# Designing a minibinder against a DUF3293 domain-containing protein from Wenzhouxiangella

Target sequence: MSCSRAGCSKNSSANGRRAVDGAIGSLSRLDGALIAAYRAALYRIADRFDLKIDQASPELAAWQLAHKVDCSALLTACNPAGQRVDERVNQSATAALAARIRRAHWPHSPTLGLDPAGRWPAEPGFLVGGLALAPARELGRLFDQNAIVWAGSDAVPRLILLR

Starting binder sequence: MTIYEILKIGYPFLQEDLAETQAEIAASGDDDERDDLEEDAREIRRDMATTKRFIDQLAAEMQ

This is the structural model for those sequences.
């Protein structure tokens, strides 16, 4: 039995940081275009199936059942606060997130966030089983992320804004 | 939060992972399992070294 770290060495992607778009109406951390981009993304799990925000997923339900969990969170450590960073820095942050997940003994699978328009490179992350919404938010904030994806027992991935 | 701060938060997670893996190696009675764990430890050490290097570089740039 071996512990694979292949997902931890995935290339970075340029996720939008929650930008403060002006004061009162001219500075918005998450304007409609950014939220639409997050919703348009394809979230590929273990190179086996894809998730879309607000779409129930029989494959996610099966994944949760197989891991004996009733919720899951999709998290990344890449490009914290939407800052484009060196690929090696993203790899280091991803390794740290993986270590946190492994030591907490949460079942998990590697993921890739994909831009269907091809404007941004694939963003590695993890689908983490059994991580309830409140601690999922906390873990996303620990790595300074703008948003996470979370699903309950209904296996409907939902976009959760951390800002 | 700066990149430096995020890596500083993450580095202890790698340290904990290494320490637990080393304990599992010491407790293992099966050669195949121990070999797998030793490979895991090598990977964690590589990740720690890379992370430490970036932390030190960023700390120096902040002077």
């Amino acid at each position: 039995m071996s512990c694979s770290r292949a997902g931890c060495s995935k290339n970075s992607s340029a996720n939008g940081r929650r930008a403060v778009d002006g004061a009162i109406g001219s500075l918005s951390r998450l304007d409609g275009a950014l939220i639409a981009a997050y919703r348009a993304a394809l979230y590929r799990i273990a190179d086996r199936f894809d998730l879309k925000i607000d779409q129930a997923s029989p494959e996610l339900a099966a994944w949760q059942l197989a891991h004996k969990v009733d919720c899951s969170a999709l998290l990344t450590a890449c490009n914290p606060a939407g800052q484009r960073v060196d690929e090696r820095v993203n790899q280091s942050a991803t390794a740290a997130l993986a270590a946190r997940i492994r030591r907490a003994h949460w079942p998990h699978s590697p993921t890739l966030g994909l831009d269907p328009a091809g404007r941004w490179p694939a963003e590695p992350g993890f689908l983490v089983g059994g991580l309830a919404l409140a601690p999922a938010r906390e873990l996303g904030r620990l790595f300074d992320q703008n948003a996470i994806v979370w699903a309950g027992s209904d296996a409907v991935p939902r976009l959760i804004l951390l800002r | 939060m700066t990149i430096y701060e995020i890596l500083k938060i993450g580095y202890p997670f790698l340290q904990e992972d290494l320490a637990e893996t080393q304990a599992e190696i010491a407790a293992s009675g099966d050669d195949d399992e121990r070999d797998d764990l030793e490979e895991d430890a090598r990977e964690i050490r590589r990740d720690m070294a890379t992370t430490k290097r970036f932390i030190d570089q960023l700390a120096a740039e902040m002077q």

The site is mostly helical. On the target, Val89, Ala93, Ala95, Ala96 and Ala99 form a nonpolar surface bordered by Arg88, Arg100, Arg102 and Arg103, with Pro80, Val85, Leu142, Phe143 and Asp144 alongside. The 63-residue binder meets this surface with two helices.

All structures and effects described here are model predictions, untested by experiment. Each variant is compared with the template, the best design up to that point. Residues belong to the binder unless identified as the target's.

## The alanine surface and its borders

Problem: Leu14 rests on target Ala95, Ala96 and Ala99, Asp17 forms a salt bridge with target Arg102, and Phe54 lies against target Arg88 and Val89. What does Leu14Met + Asp17Leu + Phe54Arg do?

Solution: Predicted affinity is lower, and no reliable binding pose emerges. Losing the salt bridge or bringing a positive charge near target Arg88 could be responsible, but the effects cannot be separated.

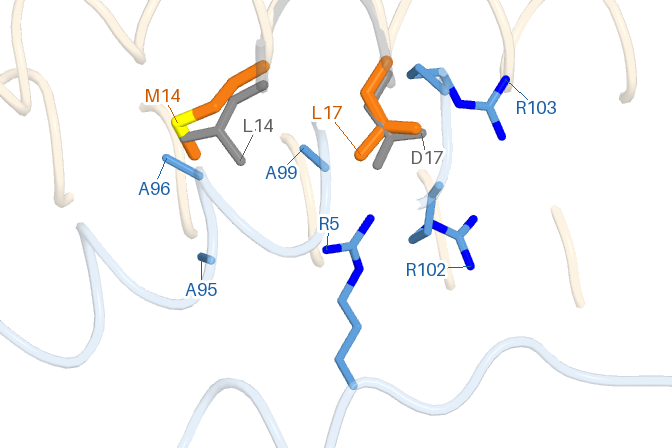
Asp17Leu + Leu14Met overlaid on the template's pose near target Ala95, Ala96, Ala99 and Arg102, with old side chains gray, new ones orange and target residues blue. In every panel, a dashed line is a polar contact in that particular model; a bond that most other predictions lack is treated as absent in the text.

Problem: How does Phe54Leu alone fare, replacing the ring against target Arg88 and Val89?

Solution: Predicted affinity is much higher, and this variant becomes the template. Leu54 keeps both contacts, while Ile3 gains target Val89 and Leu7 loosens from target Ser92. The smaller hydrophobic side chain may let the helices settle more comfortably.

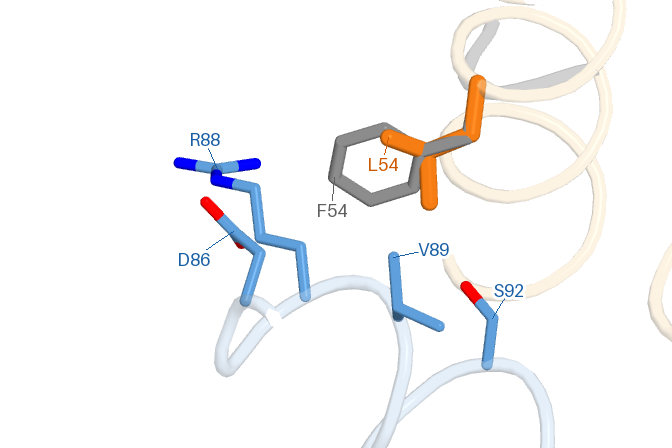
Phe54Leu beside target Arg88, Val89 and Ser92.

Problem: Asp17 touches target Ala99 and pairs with target Arg102. What follows from Asp17Phe?

Solution: The variant has much lower predicted affinity and cannot be placed with confidence. A bulky, uncharged ring probably both forfeits the salt bridge and crowds this spot.

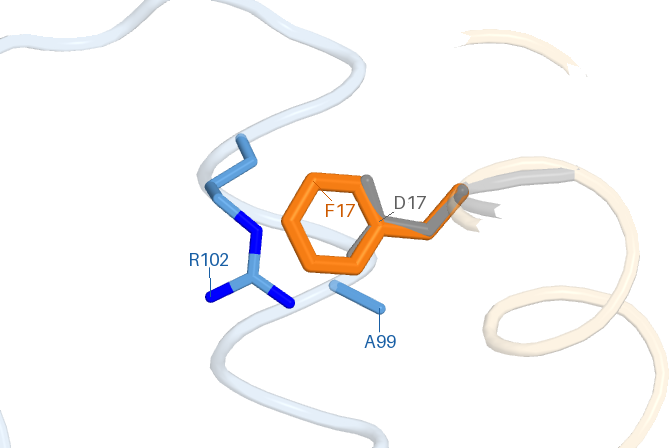
Asp17Phe overlaid on the template's pose near target Ala99 and Arg102.

Problem: Phe13 sits against target Arg100, Leu142 and Phe143, Leu14 covers target Ala95 and Ala96, and Ile44 grazes target Arg102. How does Phe13Tyr + Leu14Ile + Ile44Val compare?

Solution: It is far lower in predicted affinity. Ile14 keeps the alanine contacts and Val44 has no steady partner, while Tyr13 trades target Leu142 and Phe143 for target Ala99 and Arg103. The added hydroxyl may suit that nonpolar patch poorly, though its effect is not isolated. Gains elsewhere, including a salt bridge from Glu24 to target Arg102, do not compensate.

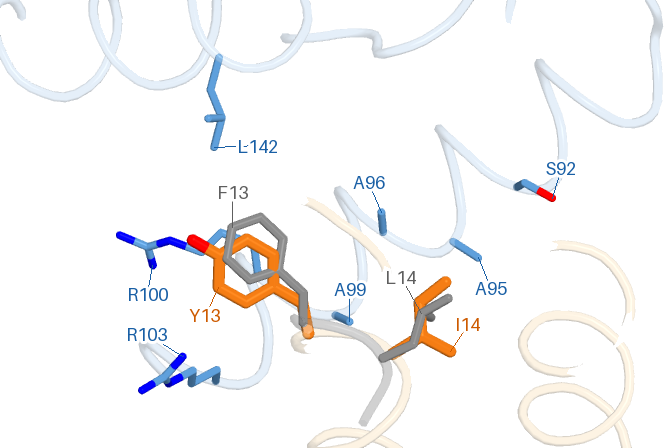
Phe13Tyr + Leu14Ile among target Ala95, Ala96, Ala99, Arg100, Arg103 and Leu142.

## The edge at target Arg103

Problem: In the template, Glu20 only brushes target Arg103. What happens when Glu20Arg reverses its charge?

Solution: Predicted affinity is much lower. Arg20 lies close to target Arg102, suggesting repulsion between the positive charges.

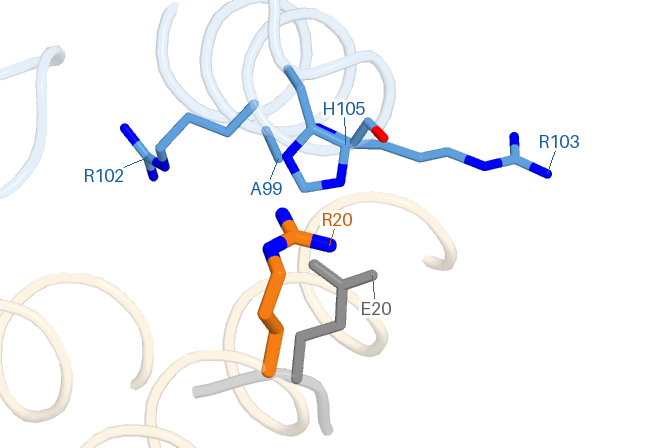
Glu20Arg near target Arg102, Arg103 and His105.

Problem: What about the neutral substitution Glu20Gln at the same light contact?

Solution: Predicted affinity is essentially unchanged, and the template keeps Glu20. Gln20 also brushes target Arg103. Avoiding positive charge here seems to matter more than keeping negative charge.

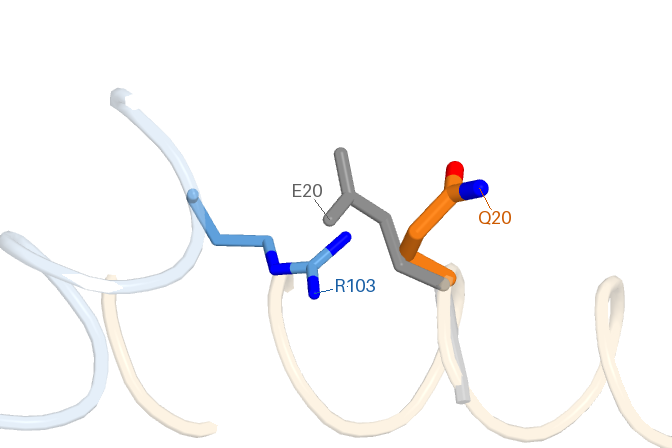
Glu20Gln beside target Arg103.

## Around the target loops and Arg88

Problem: Met1 leans on target Asp144. What is the effect of Met1Glu?

Solution: The result is lower predicted affinity. Glu1 holds no stable contact, although Thr2 picks up target Asp144 and Ile6 reaches target Phe143. The two acidic side chains may repel each other.

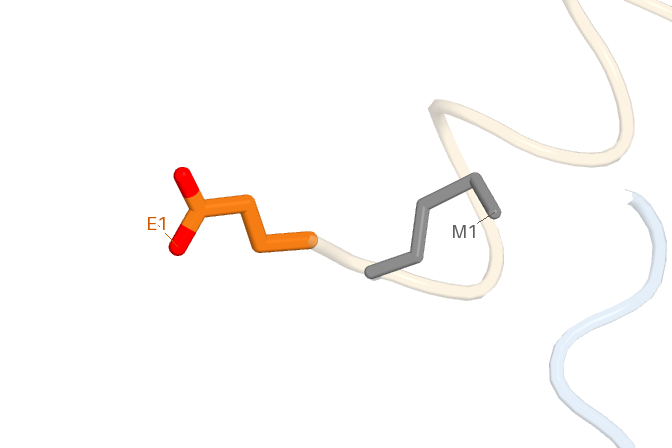
Met1Glu, with the old binder overlaid on the new pose and no target residue near enough to draw.

Problem: Met1 touches target Asp144, Leu14 target Ala95 and Ala96, and Leu54 target Arg88 and Val89. How does Met1Ile + Leu14His + Leu54Met fare?

Solution: Predicted affinity is far lower, with no dependable pose. A polar histidine against the target alanines is a plausible cause, but either other substitution could contribute.

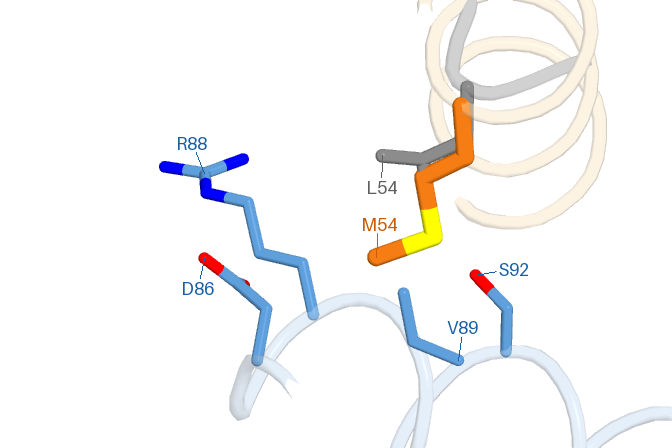
Leu54Met overlaid on the template's pose near target Arg88 and Val89.

Problem: Ile6 contacts target Pro80 and Asp144, Thr50 skims target Ser92, and Glu61 has no steady partner on the target. What does Ile6Phe + Thr50Phe + Glu61Arg do?

Solution: Predicted affinity is higher, and all three substitutions enter the template. Phe6 keeps the old contacts and adds target Val89, Ala93 and Phe143. Phe50 lies against target Arg88 and Gln91, while Arg61 remains unengaged. The rings probably cover surface that smaller side chains leave open, though no single substitution can be credited.

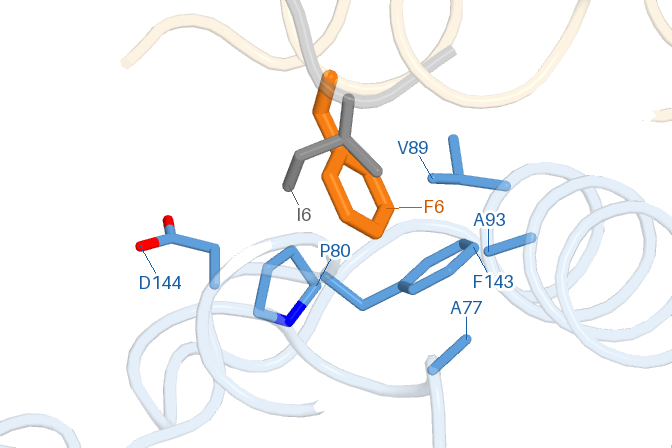
Ile6Phe among target Pro80, Val89, Ala93, Phe143 and Asp144.

## From target Leu142 to Arg102

Problem: Phe13 contacts target Arg100, Leu142 and Phe143. In this template, Asp17 and Glu20 form salt bridges with target Arg102 and Arg103, respectively. What comes of Phe13Leu + Asp17Phe + Glu20Gln?

Solution: Much lower predicted affinity results, and the binder's placement is uncertain. Asp17Phe is the leading suspect, since it is harmful alone in the previous template, whereas Glu20Gln is tolerated there.

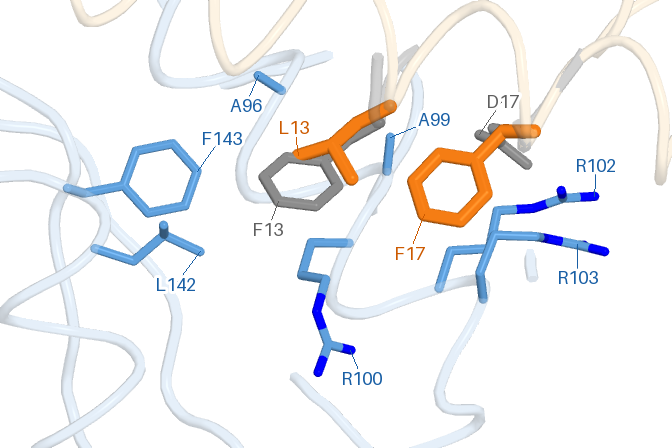
Asp17Phe + Phe13Leu overlaid on the template's pose near target Arg100, Arg102, Leu142 and Phe143.

Problem: Ile9 rests on target Leu142, Asp17 pairs with target Arg102, and Glu43 makes no lasting target contact. How does Ile9Thr + Asp17Ser + Glu43Thr compare?

Solution: Its predicted affinity is lower. Ser17 still touches target Ala99 but lacks the salt bridge, Thr9 scarcely reaches target Leu142, and Met1 loses target Asp144. Weaker charge pairing and thinner packing may both contribute.

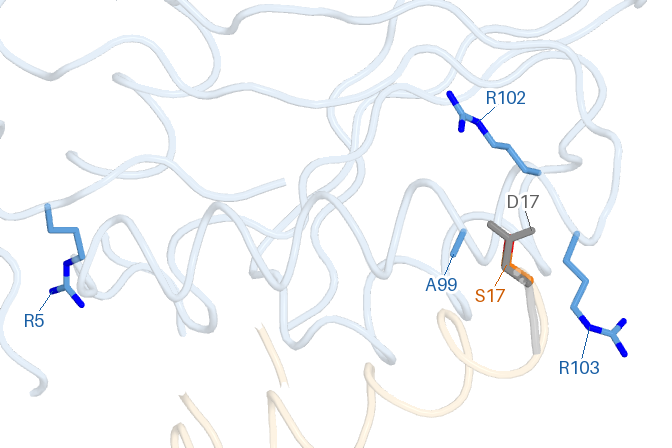
Asp17Ser near target Ala99, Arg102 and Arg103.

Problem: Asp17 bridges to target Arg102, Glu24 has no steady target contact, and Asp47 touches target Ala95. What does Asp17Glu + Glu24Arg + Asp47Glu do?

Solution: Predicted affinity is much lower, and no pose is trustworthy. Glutamate preserves aspartate's charge but may be too long at position 17 or 47. Arg24 might also be repelled by the target's arginines.

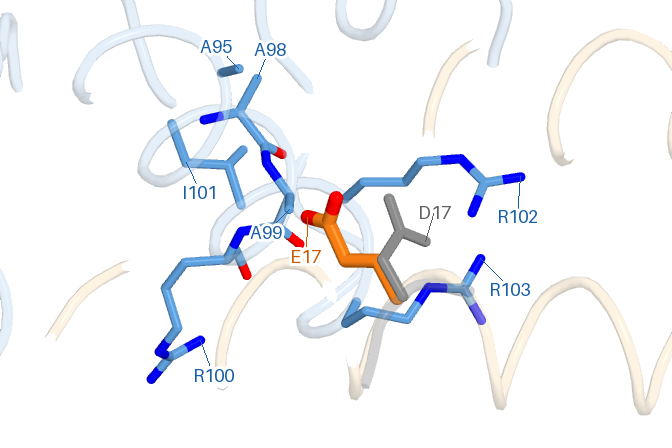
Asp17Glu overlaid on the template's pose near target Ala99, Arg102 and Arg103.

## The periphery and the face of the first binder helix

Problem: Asp32, in the second helix, makes no persistent contact with the target. What follows from Asp32Glu?

Solution: Predicted affinity stays about the same, and the template is retained. Glu32 is equally unengaged, which probably explains the tolerance.

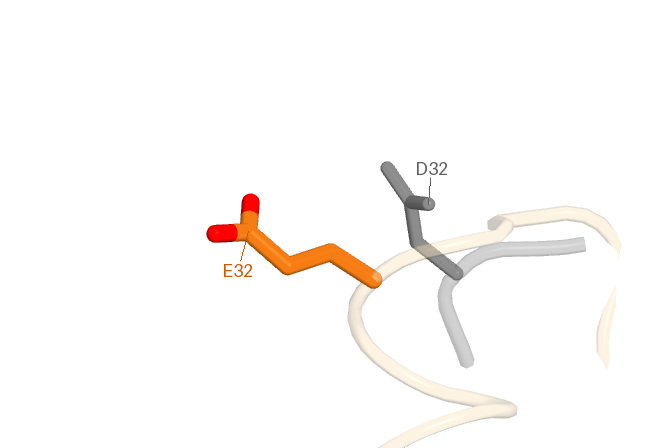
Asp32Glu, with no target residue near enough to draw.

Problem: Ile3 lies on target Val85 and Val89, Leu7 grazes target Val89 and Ser92, and Phe13 meets target Arg100, Leu142 and Phe143. How does Ile3Met + Leu7Ala + Phe13Tyr fare?

Solution: Predicted affinity comes out far lower. The binder adopts a different pose, with Met3 on target Ala46, Pro110, Thr111 and Leu112, Tyr13 on target Ala95, and Ala7 without a steady partner. Both Tyr13 variants lose that ring's contacts with target Leu142 and Phe143, which casts suspicion on tyrosine without isolating it.

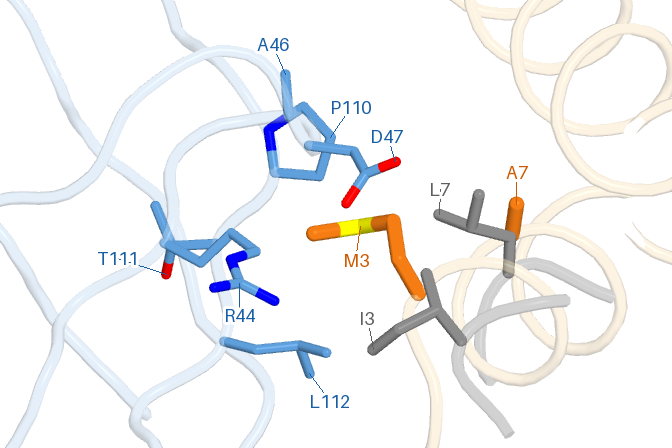
Ile3Met + Leu7Ala, with the old binder overlaid on the new pose near target Ala46, Pro110, Thr111 and Leu112.

Problem: Asp17 engages target Ala99 and Arg102, while Glu24 and Leu37 have no stable target contacts. What is the effect of Asp17Glu + Glu24Ala + Leu37Val?

Solution: This variant has much lower predicted affinity. The pose shifts, and Glu17 holds no steady contact. Length as well as charge may matter at position 17, although the other substitutions could disturb the binder's own helices.

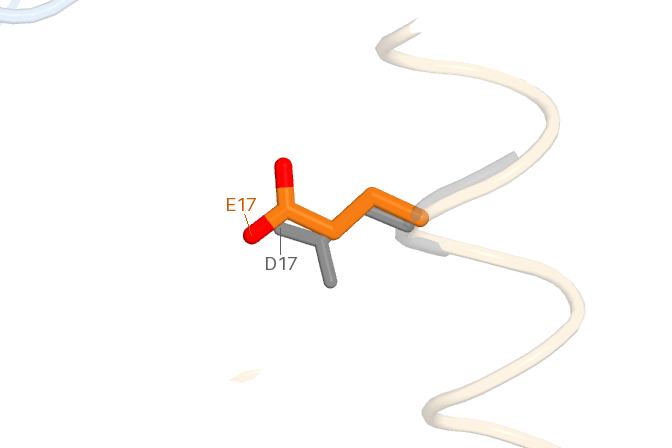
Asp17Glu, with the old binder overlaid on the new pose and no target residue near enough to draw.

Problem: Met1 contacts target Asp144, Phe13 target Arg100, Leu142 and Phe143, and Asp47 target Ala95. What happens with Met1Asn + Phe13Glu + Asp47Glu?

Solution: Predicted affinity is far lower, without a convincing pose. Replacing a ring with a charge beside nonpolar target residues is likely costly, though the other substitutions may share the blame.

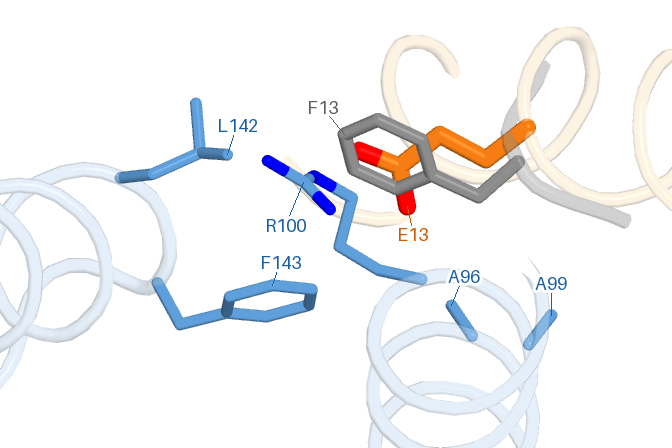
Phe13Glu overlaid on the template's pose near target Arg100, Leu142 and Phe143.

## The whole interface

The best design carries Ile6Phe + Thr50Phe + Phe54Leu + Glu61Arg, and its predicted affinity is much higher than the starting binder's.

Final sequence: MTIYEFLKIGYPFLQEDLAETQAEIAASGDDDERDDLEEDAREIRRDMAFTKRLIDQLAARMQ

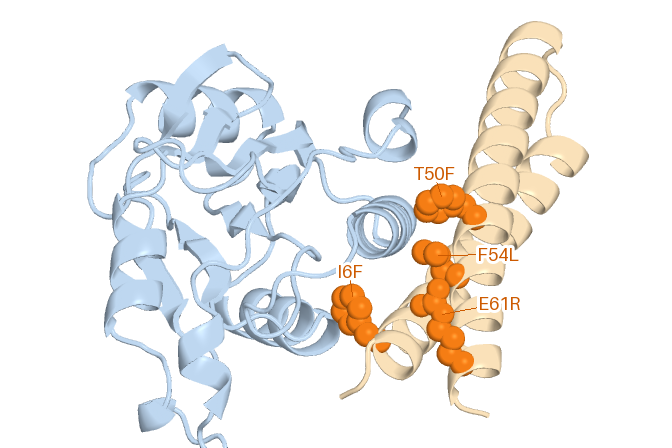
The final complex, with the target pale blue, the binder pale orange and the substituted side chains as orange spheres.

The predictions favor a hydrophobic binder face: Ile3 on target Val85 and Val89, Phe6 among target Pro80, Ala93 and Phe143, Ile9 and Phe13 at target Leu142, and Leu14 over target Ala95 and Ala96. Beside target Arg88, they prefer leucine to phenylalanine at position 54, the only gain traced to one substitution. The rings at positions 6 and 50 are supported as part of a combination.

Among polar residues, the predictions favor a short acidic side chain at position 17, paired with target Arg102. Thr51 hydrogen-bonds to target Ser92, and Glu20 pairs with target Arg103, although glutamine is tolerated there in an earlier template. The clearest things to avoid are a bulky ring at position 17, a positive charge at 20 and an acid at 1. Evidence from combined substitutions also argues against added polarity at positions 13 and 14.